# Designing a minibinder for the CREG-like beta-barrel domain-containing protein of Basidiobolus meristosporus CBS 931.73

Target sequence: MVRNYGVGTLITNYPDGQPFGTMDYFSDDCGRSGNPIFLMSTLQVSVQNLQASPRAAFAIQKKLPDQRQSPMPHARFTLMGEIQKLSTDTVNELELKECYLRKHPEAKWWINYPDFEFYRMEVDRIFWIGGFGGFHYIGPIDAEIYHLVDLSGQTPAMHQKPMWERVREMVIQQ

Starting binder: SDEEFAEIARVALELLLPYRSLEDRRDALRARGERSEEVEEELEEVLEMIRALSPVIRKFAQNPYKRQILIAVIIRYLMQ

All structures and binding outcomes here are computed predictions, not measurements.

## Mutant 1

Binder Ala52 grazes target Trp164, Val167 and Val171, while binder Arg58 rests on target Gly134 and hydrogen-bonds to its backbone. What do Ala52Gly and Arg58Met do together?

Result: The mutant is predicted to bind more weakly than the starting design, which remains the incumbent. Met58 touches target Gly134 and Phe135 without the hydrogen bond, and Gly52 grazes only target Val171. The lost bond or glycine's poor helix propensity could be responsible.

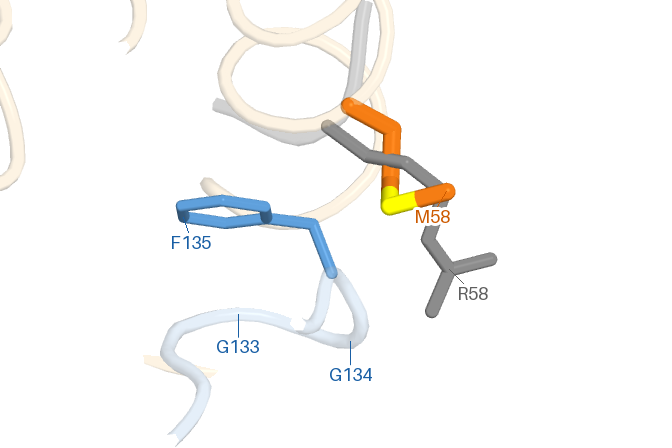
Arg58Met beside target Gly133, Gly134 and Phe135, with the old side chain gray, the new one orange and target residues blue. Only one of the repeated predictions is pictured each time, with dashes for its possible hydrogen bonds; the text counts only contacts that most of the models share.

## Mutant 2

Ile57, in binder helix 2, lies against target Phe132 and Phe135. How does the shorter side chain of Ile57Val fare?

Result: Predicted affinity is higher, and this mutant becomes the incumbent. Val57 keeps both phenylalanines and adds target Gly133. The binder shifts: its Phe5 meets target Ile145, Leu148 and Val149, while its Glu7 and Ile8 leave target Met170. The smaller hydrophobic group may allow a closer fit.

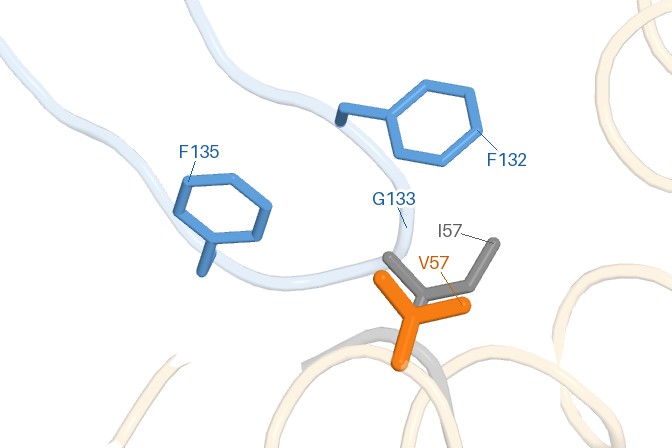
Ile57Val with target Phe132, Gly133 and Phe135.

## Mutant 3

Binder Glu45, in helix 2, touched target Trp164 at the start but has no stable partner in the incumbent. What follows from Glu45Ile?

Result: The mutant scores far below the incumbent and is dropped. Ile45 has no stable partner either, yet the binder moves, losing its Phe5 contacts and returning Glu7 and Ile8 to target Met170. Contacts at position 45 do not explain the change.

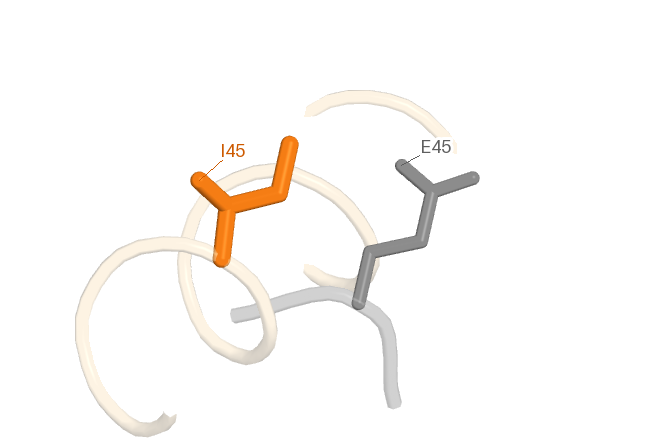
Glu45Ile, with the old binder laid onto the new pose and no target residue near enough to draw.

## Mutant 4

Gln68, in binder helix 3, hydrogen-bonds to the backbone of target Pro140 and Asp142 and touches target Ile141 and Ile145. What is the effect of Gln68Tyr?

Result: Binding is predicted to be weaker, so the incumbent stays. Tyr68 retains both isoleucine contacts but neither hydrogen bond. Glutamine's amide, able to donate and accept, probably suits this stretch of backbone better than a ring does.

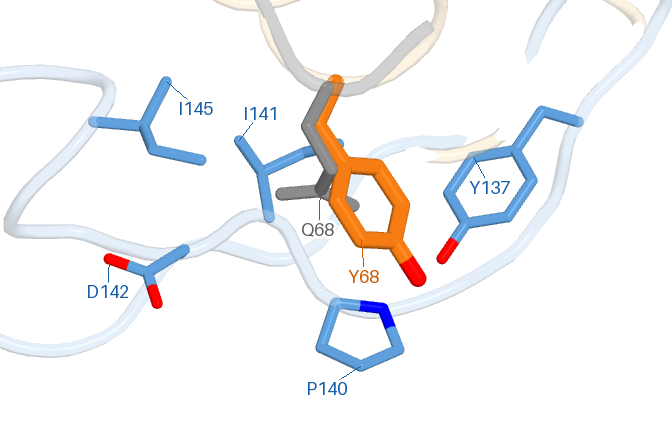
Gln68Tyr with target Tyr137, Pro140, Ile141, Asp142 and Ile145.

## Mutant 5

Binder Ala52 now only brushes target Val171. Does Ala52Arg make a difference?

Result: The mutant scores level with the incumbent and is not kept. Arg52 leans on target Val171 but finds no charged partner, suggesting room for a long side chain with little reward.

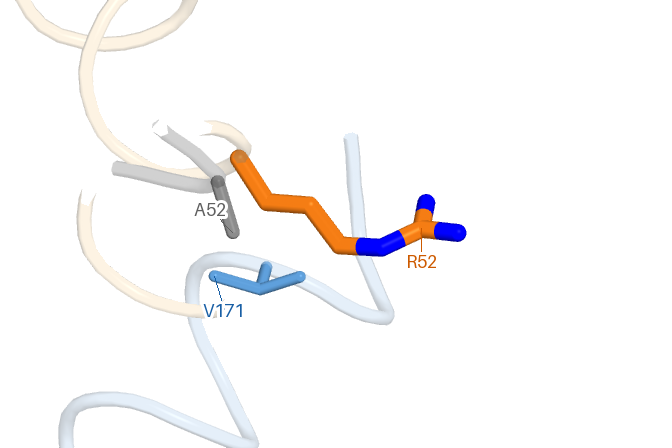
Ala52Arg beside target Val171.

## Mutant 6

In binder helix 1, Pro18 contacts target Met163, Val167 and Met170, and Ser21 contacts target Met163. How do Pro18Leu and Ser21Glu perform together?

Result: This mutant is predicted to bind more tightly and takes over as incumbent. Leu18 lies against target Met163, Arg166 and Val167, and Glu21 forms a salt bridge with that arginine. Binder Leu15 also reaches target Met170, and binder Arg25 and Met49 reach target Met163. Removing proline may steady the helix while glutamate complements the target's charge, but neither substitution is tested alone.

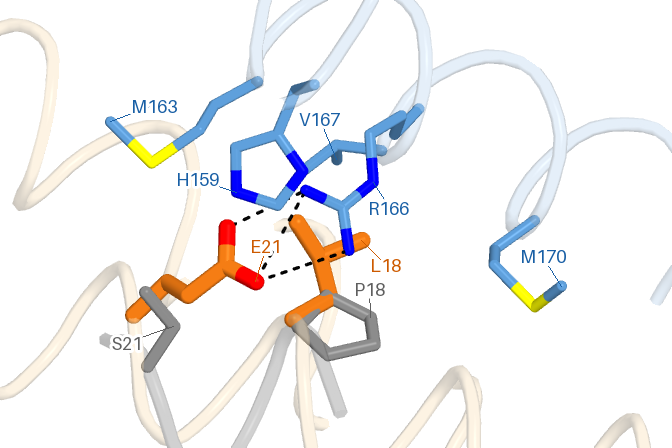
Pro18Leu and Ser21Glu with target His159, Met163, Arg166, Val167 and Met170.

## Mutant 7

Also in helix 1, binder Leu13 touches target Leu151 and Gln154, and binder Arg26 skims target Gln69. What comes of Leu13Ile with Arg26Glu?

Result: Predicted affinity is essentially unchanged, and the incumbent stands. Ile13 keeps the same partners, and Glu26 forms a salt bridge with target Arg68. Lost contacts, from binder Phe5 to target Ile145 and binder Leu18 to target Met163, may offset that gain.

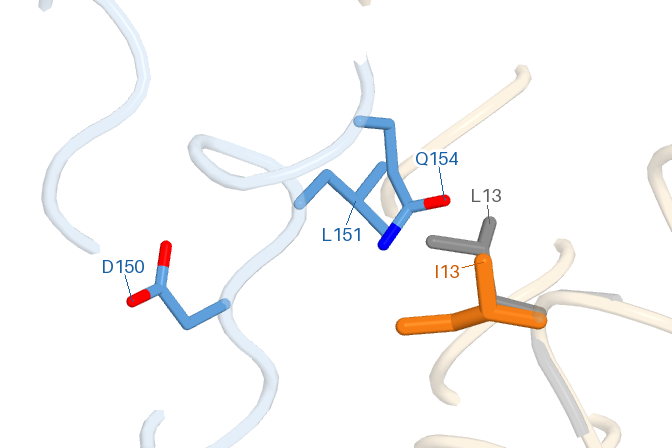
Leu13Ile with target Asp150, Leu151 and Gln154.

## Mutant 8

Arg20, in binder helix 1, makes only glancing contact with target Met72. What happens with Arg20Ile?

Result: The two designs score about alike, so the substitution is set aside. Ile20 settles against target Pro65, while binder Arg25 loses target Met163. One hydrophobic contact appears to be traded for another.

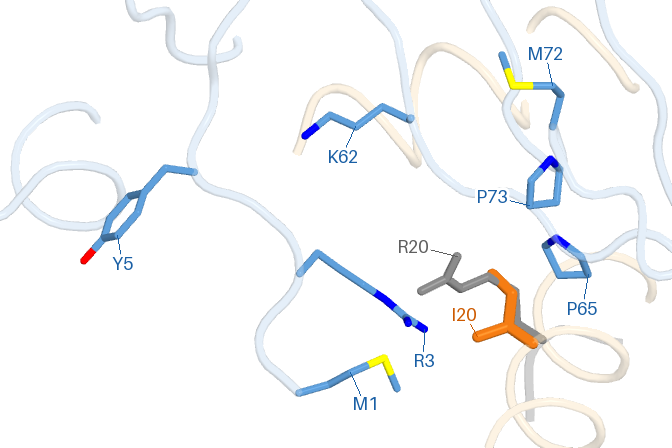
Arg20Ile with target Met1, Arg3, Tyr5, Lys62, Pro65, Met72 and Pro73.

## Mutant 9

Binder Tyr19 covers target Phe132 and Gly133, and binder Arg58 now touches target Gly134 without a hydrogen bond. How does Tyr19Asn with Arg58Asn compare?

Result: Predicted binding holds roughly steady, and the incumbent remains. Asn19 keeps only target Phe132. Binder Asn58 and Ser54 hydrogen-bond to the backbone of target Phe135 and Gly133, respectively, perhaps compensating for the missing ring.

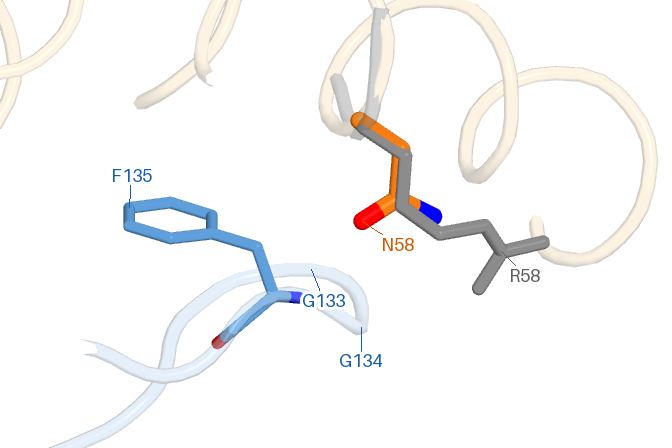
Arg58Asn with target Gly133, Gly134 and Phe135.

## Mutant 10

In helix 3, binder Ile75 sits among target Phe77, Trp128 and Tyr146. Binder Arg76 touches target Ser33, Gly34, Tyr146, Val149 and Leu151, hydrogen-bonding to the backbone of Tyr146 and Val149. What do Ile75Gln and Arg76Trp bring?

Result: Predicted affinity is much lower, and both are discarded. Gln75 places a polar amide among the same aromatic rings. Trp76 lies along target Val149 through Ser152 and lacks arginine's hydrogen bonds. Either a buried polar group or the missing bonds could be costly, and their shares are unknown.

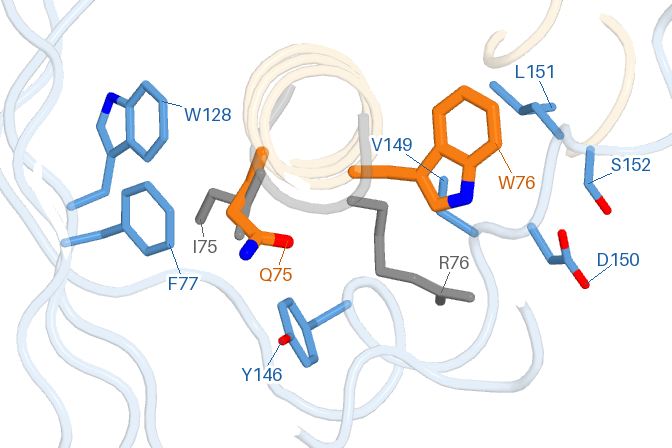
Arg76Trp and Ile75Gln with target Phe77, Trp128, Tyr146, Val149, Asp150, Leu151 and Ser152.

## Mutant 11

Phe60, in binder helix 2, just reaches target Gln174. How does Phe60Met score?

Result: It scores on a par with the incumbent and is not adopted. Met60 has no lasting target contact, so the ring probably contributes little directly.

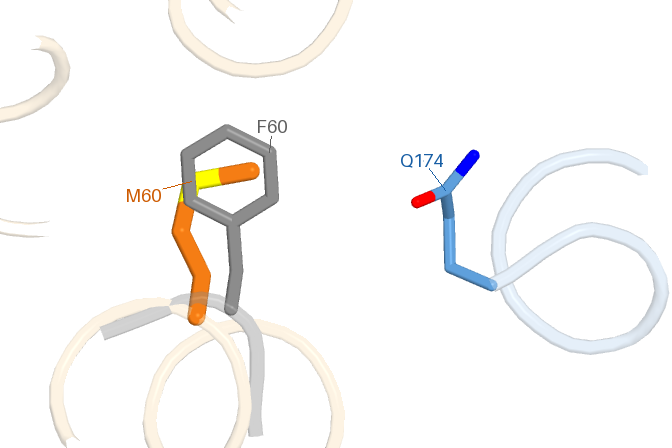
Phe60Met near target Gln174.

## Mutant 12

Asp27, in binder helix 1, lightly touches target Gln69 and Pro71. What does the longer acid of Asp27Glu do?

Result: Predicted affinity stays about the same, as does the choice of incumbent. Glu27 holds no steady contact, consistent with a position at the fringe of the interface.

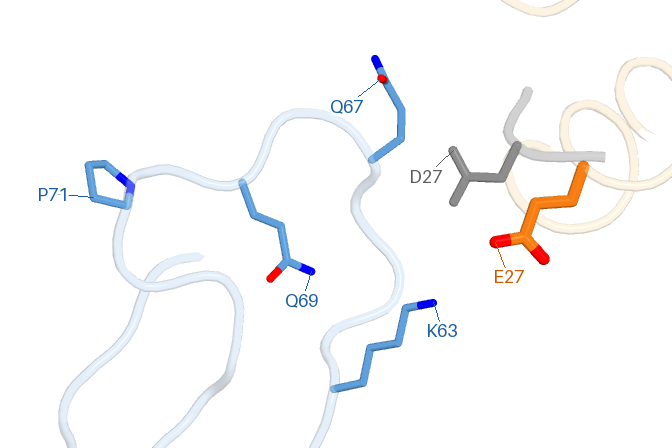
Asp27Glu with target Lys63, Gln67, Gln69 and Pro71.

## Mutant 13

Binder Glu4, early in helix 1, has no regular target partner, and binder Asp27 has only those light contacts. What if Glu4Gln accompanies Asp27Glu?

Result: The pair scores close to the incumbent and is left behind. Neither new residue engages the target steadily, suggesting that the charge at position 4 matters little.

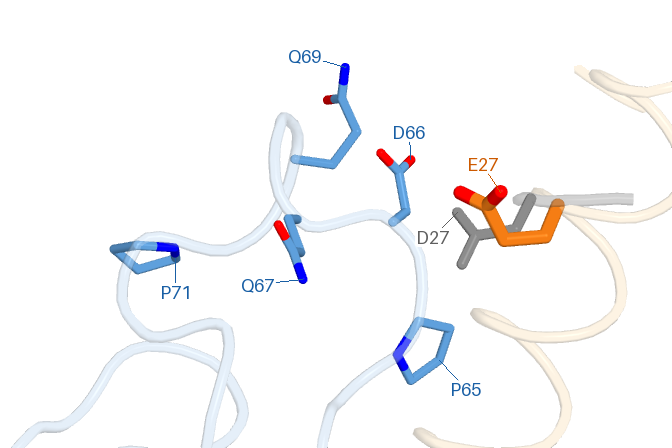
Asp27Glu with target Pro65, Asp66, Gln67, Gln69 and Pro71.

## Mutant 14

Ala61, in binder helix 2, rests against target Phe135. What is the outcome of Ala61Gly?

Result: The mutant is predicted to bind about as tightly, and the incumbent is retained. Gly61 only grazes the ring. Binder Val57, Arg67, Leu70 and Ile71 also meet target Phe135, which may make alanine's methyl group dispensable.

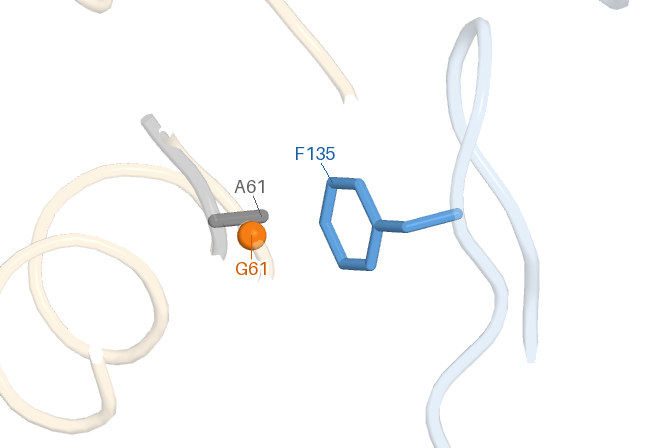
Ala61Gly beside target Phe135.

## Mutant 15

Binder Arg26 skims target Gln69, while Ile74, in binder helix 3, nestles against target Trp128 and Phe132. How do Arg26Asn and Ile74Met fare?

Result: The mutant is predicted to bind far more weakly, and neither substitution is kept. Asn26 has no stable contact, and Met74 keeps both aromatics while adding target Met72. The binder shifts and loses its Phe5 contacts, as in mutant 3. The longer methionine may disturb the fit, though the substitutions are not separated.

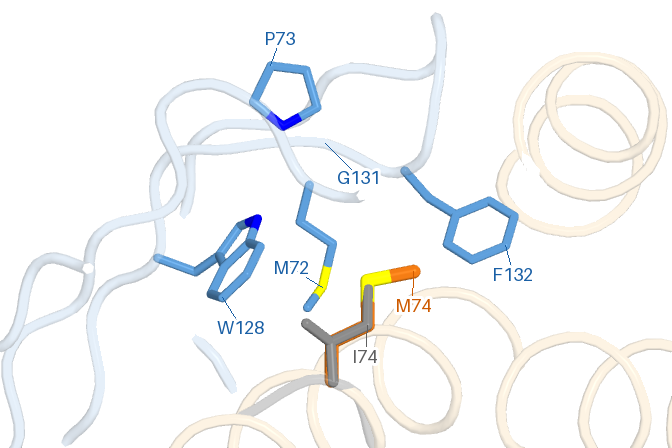
Ile74Met with target Met72, Pro73, Trp128, Gly131 and Phe132.

## The final design

The overall best is mutant 6, carrying Ile57Val, Pro18Leu and Ser21Glu. Its predicted affinity is far higher than the starting design's, and its interface is modelled with confidence.

Final binder: SDEEFAEIARVALELLLLYRELEDRRDALRARGERSEEVEEELEEVLEMIRALSPVVRKFAQNPYKRQILIAVIIRYLMQ

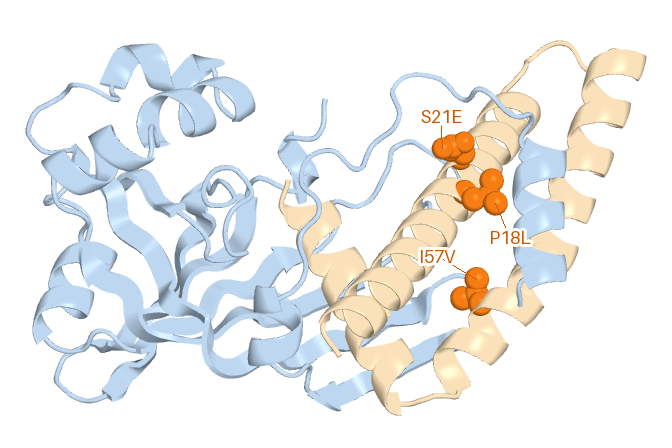
The final complex, with the target pale blue, the binder pale orange and side chains that differ from the start as orange spheres.

## What this target wants

The predictions favor hydrophobic side chains along binder helix 3. Ile71, Ile74 and Ile75 surround target Trp128, and Met79 meets target Phe26, Pro36, Phe77 and Leu79, although positions 71 and 79 are never varied. Beside them, binder Gln68 and Arg76 supply hydrogen bonds to the target backbone.

In helix 2, valine is favored over isoleucine at binder position 57, facing target Phe132 and Phe135. In helix 1, the favored pairing is hydrophobic Leu18 against target Met163 and Val167 with acidic Glu21 beside target Arg166. Both improved designs also seat binder Phe5 on target Ile145, Leu148 and Val149.

The predictions disfavor tyrosine at binder position 68, isoleucine at 45, and the pairs Gly52 with Met58, Gln75 with Trp76, and Asn26 with Met74. The substitutions tried at fringe positions 4, 20, 27 and 60 make little difference, and a new contact alone does not ensure tighter predicted binding.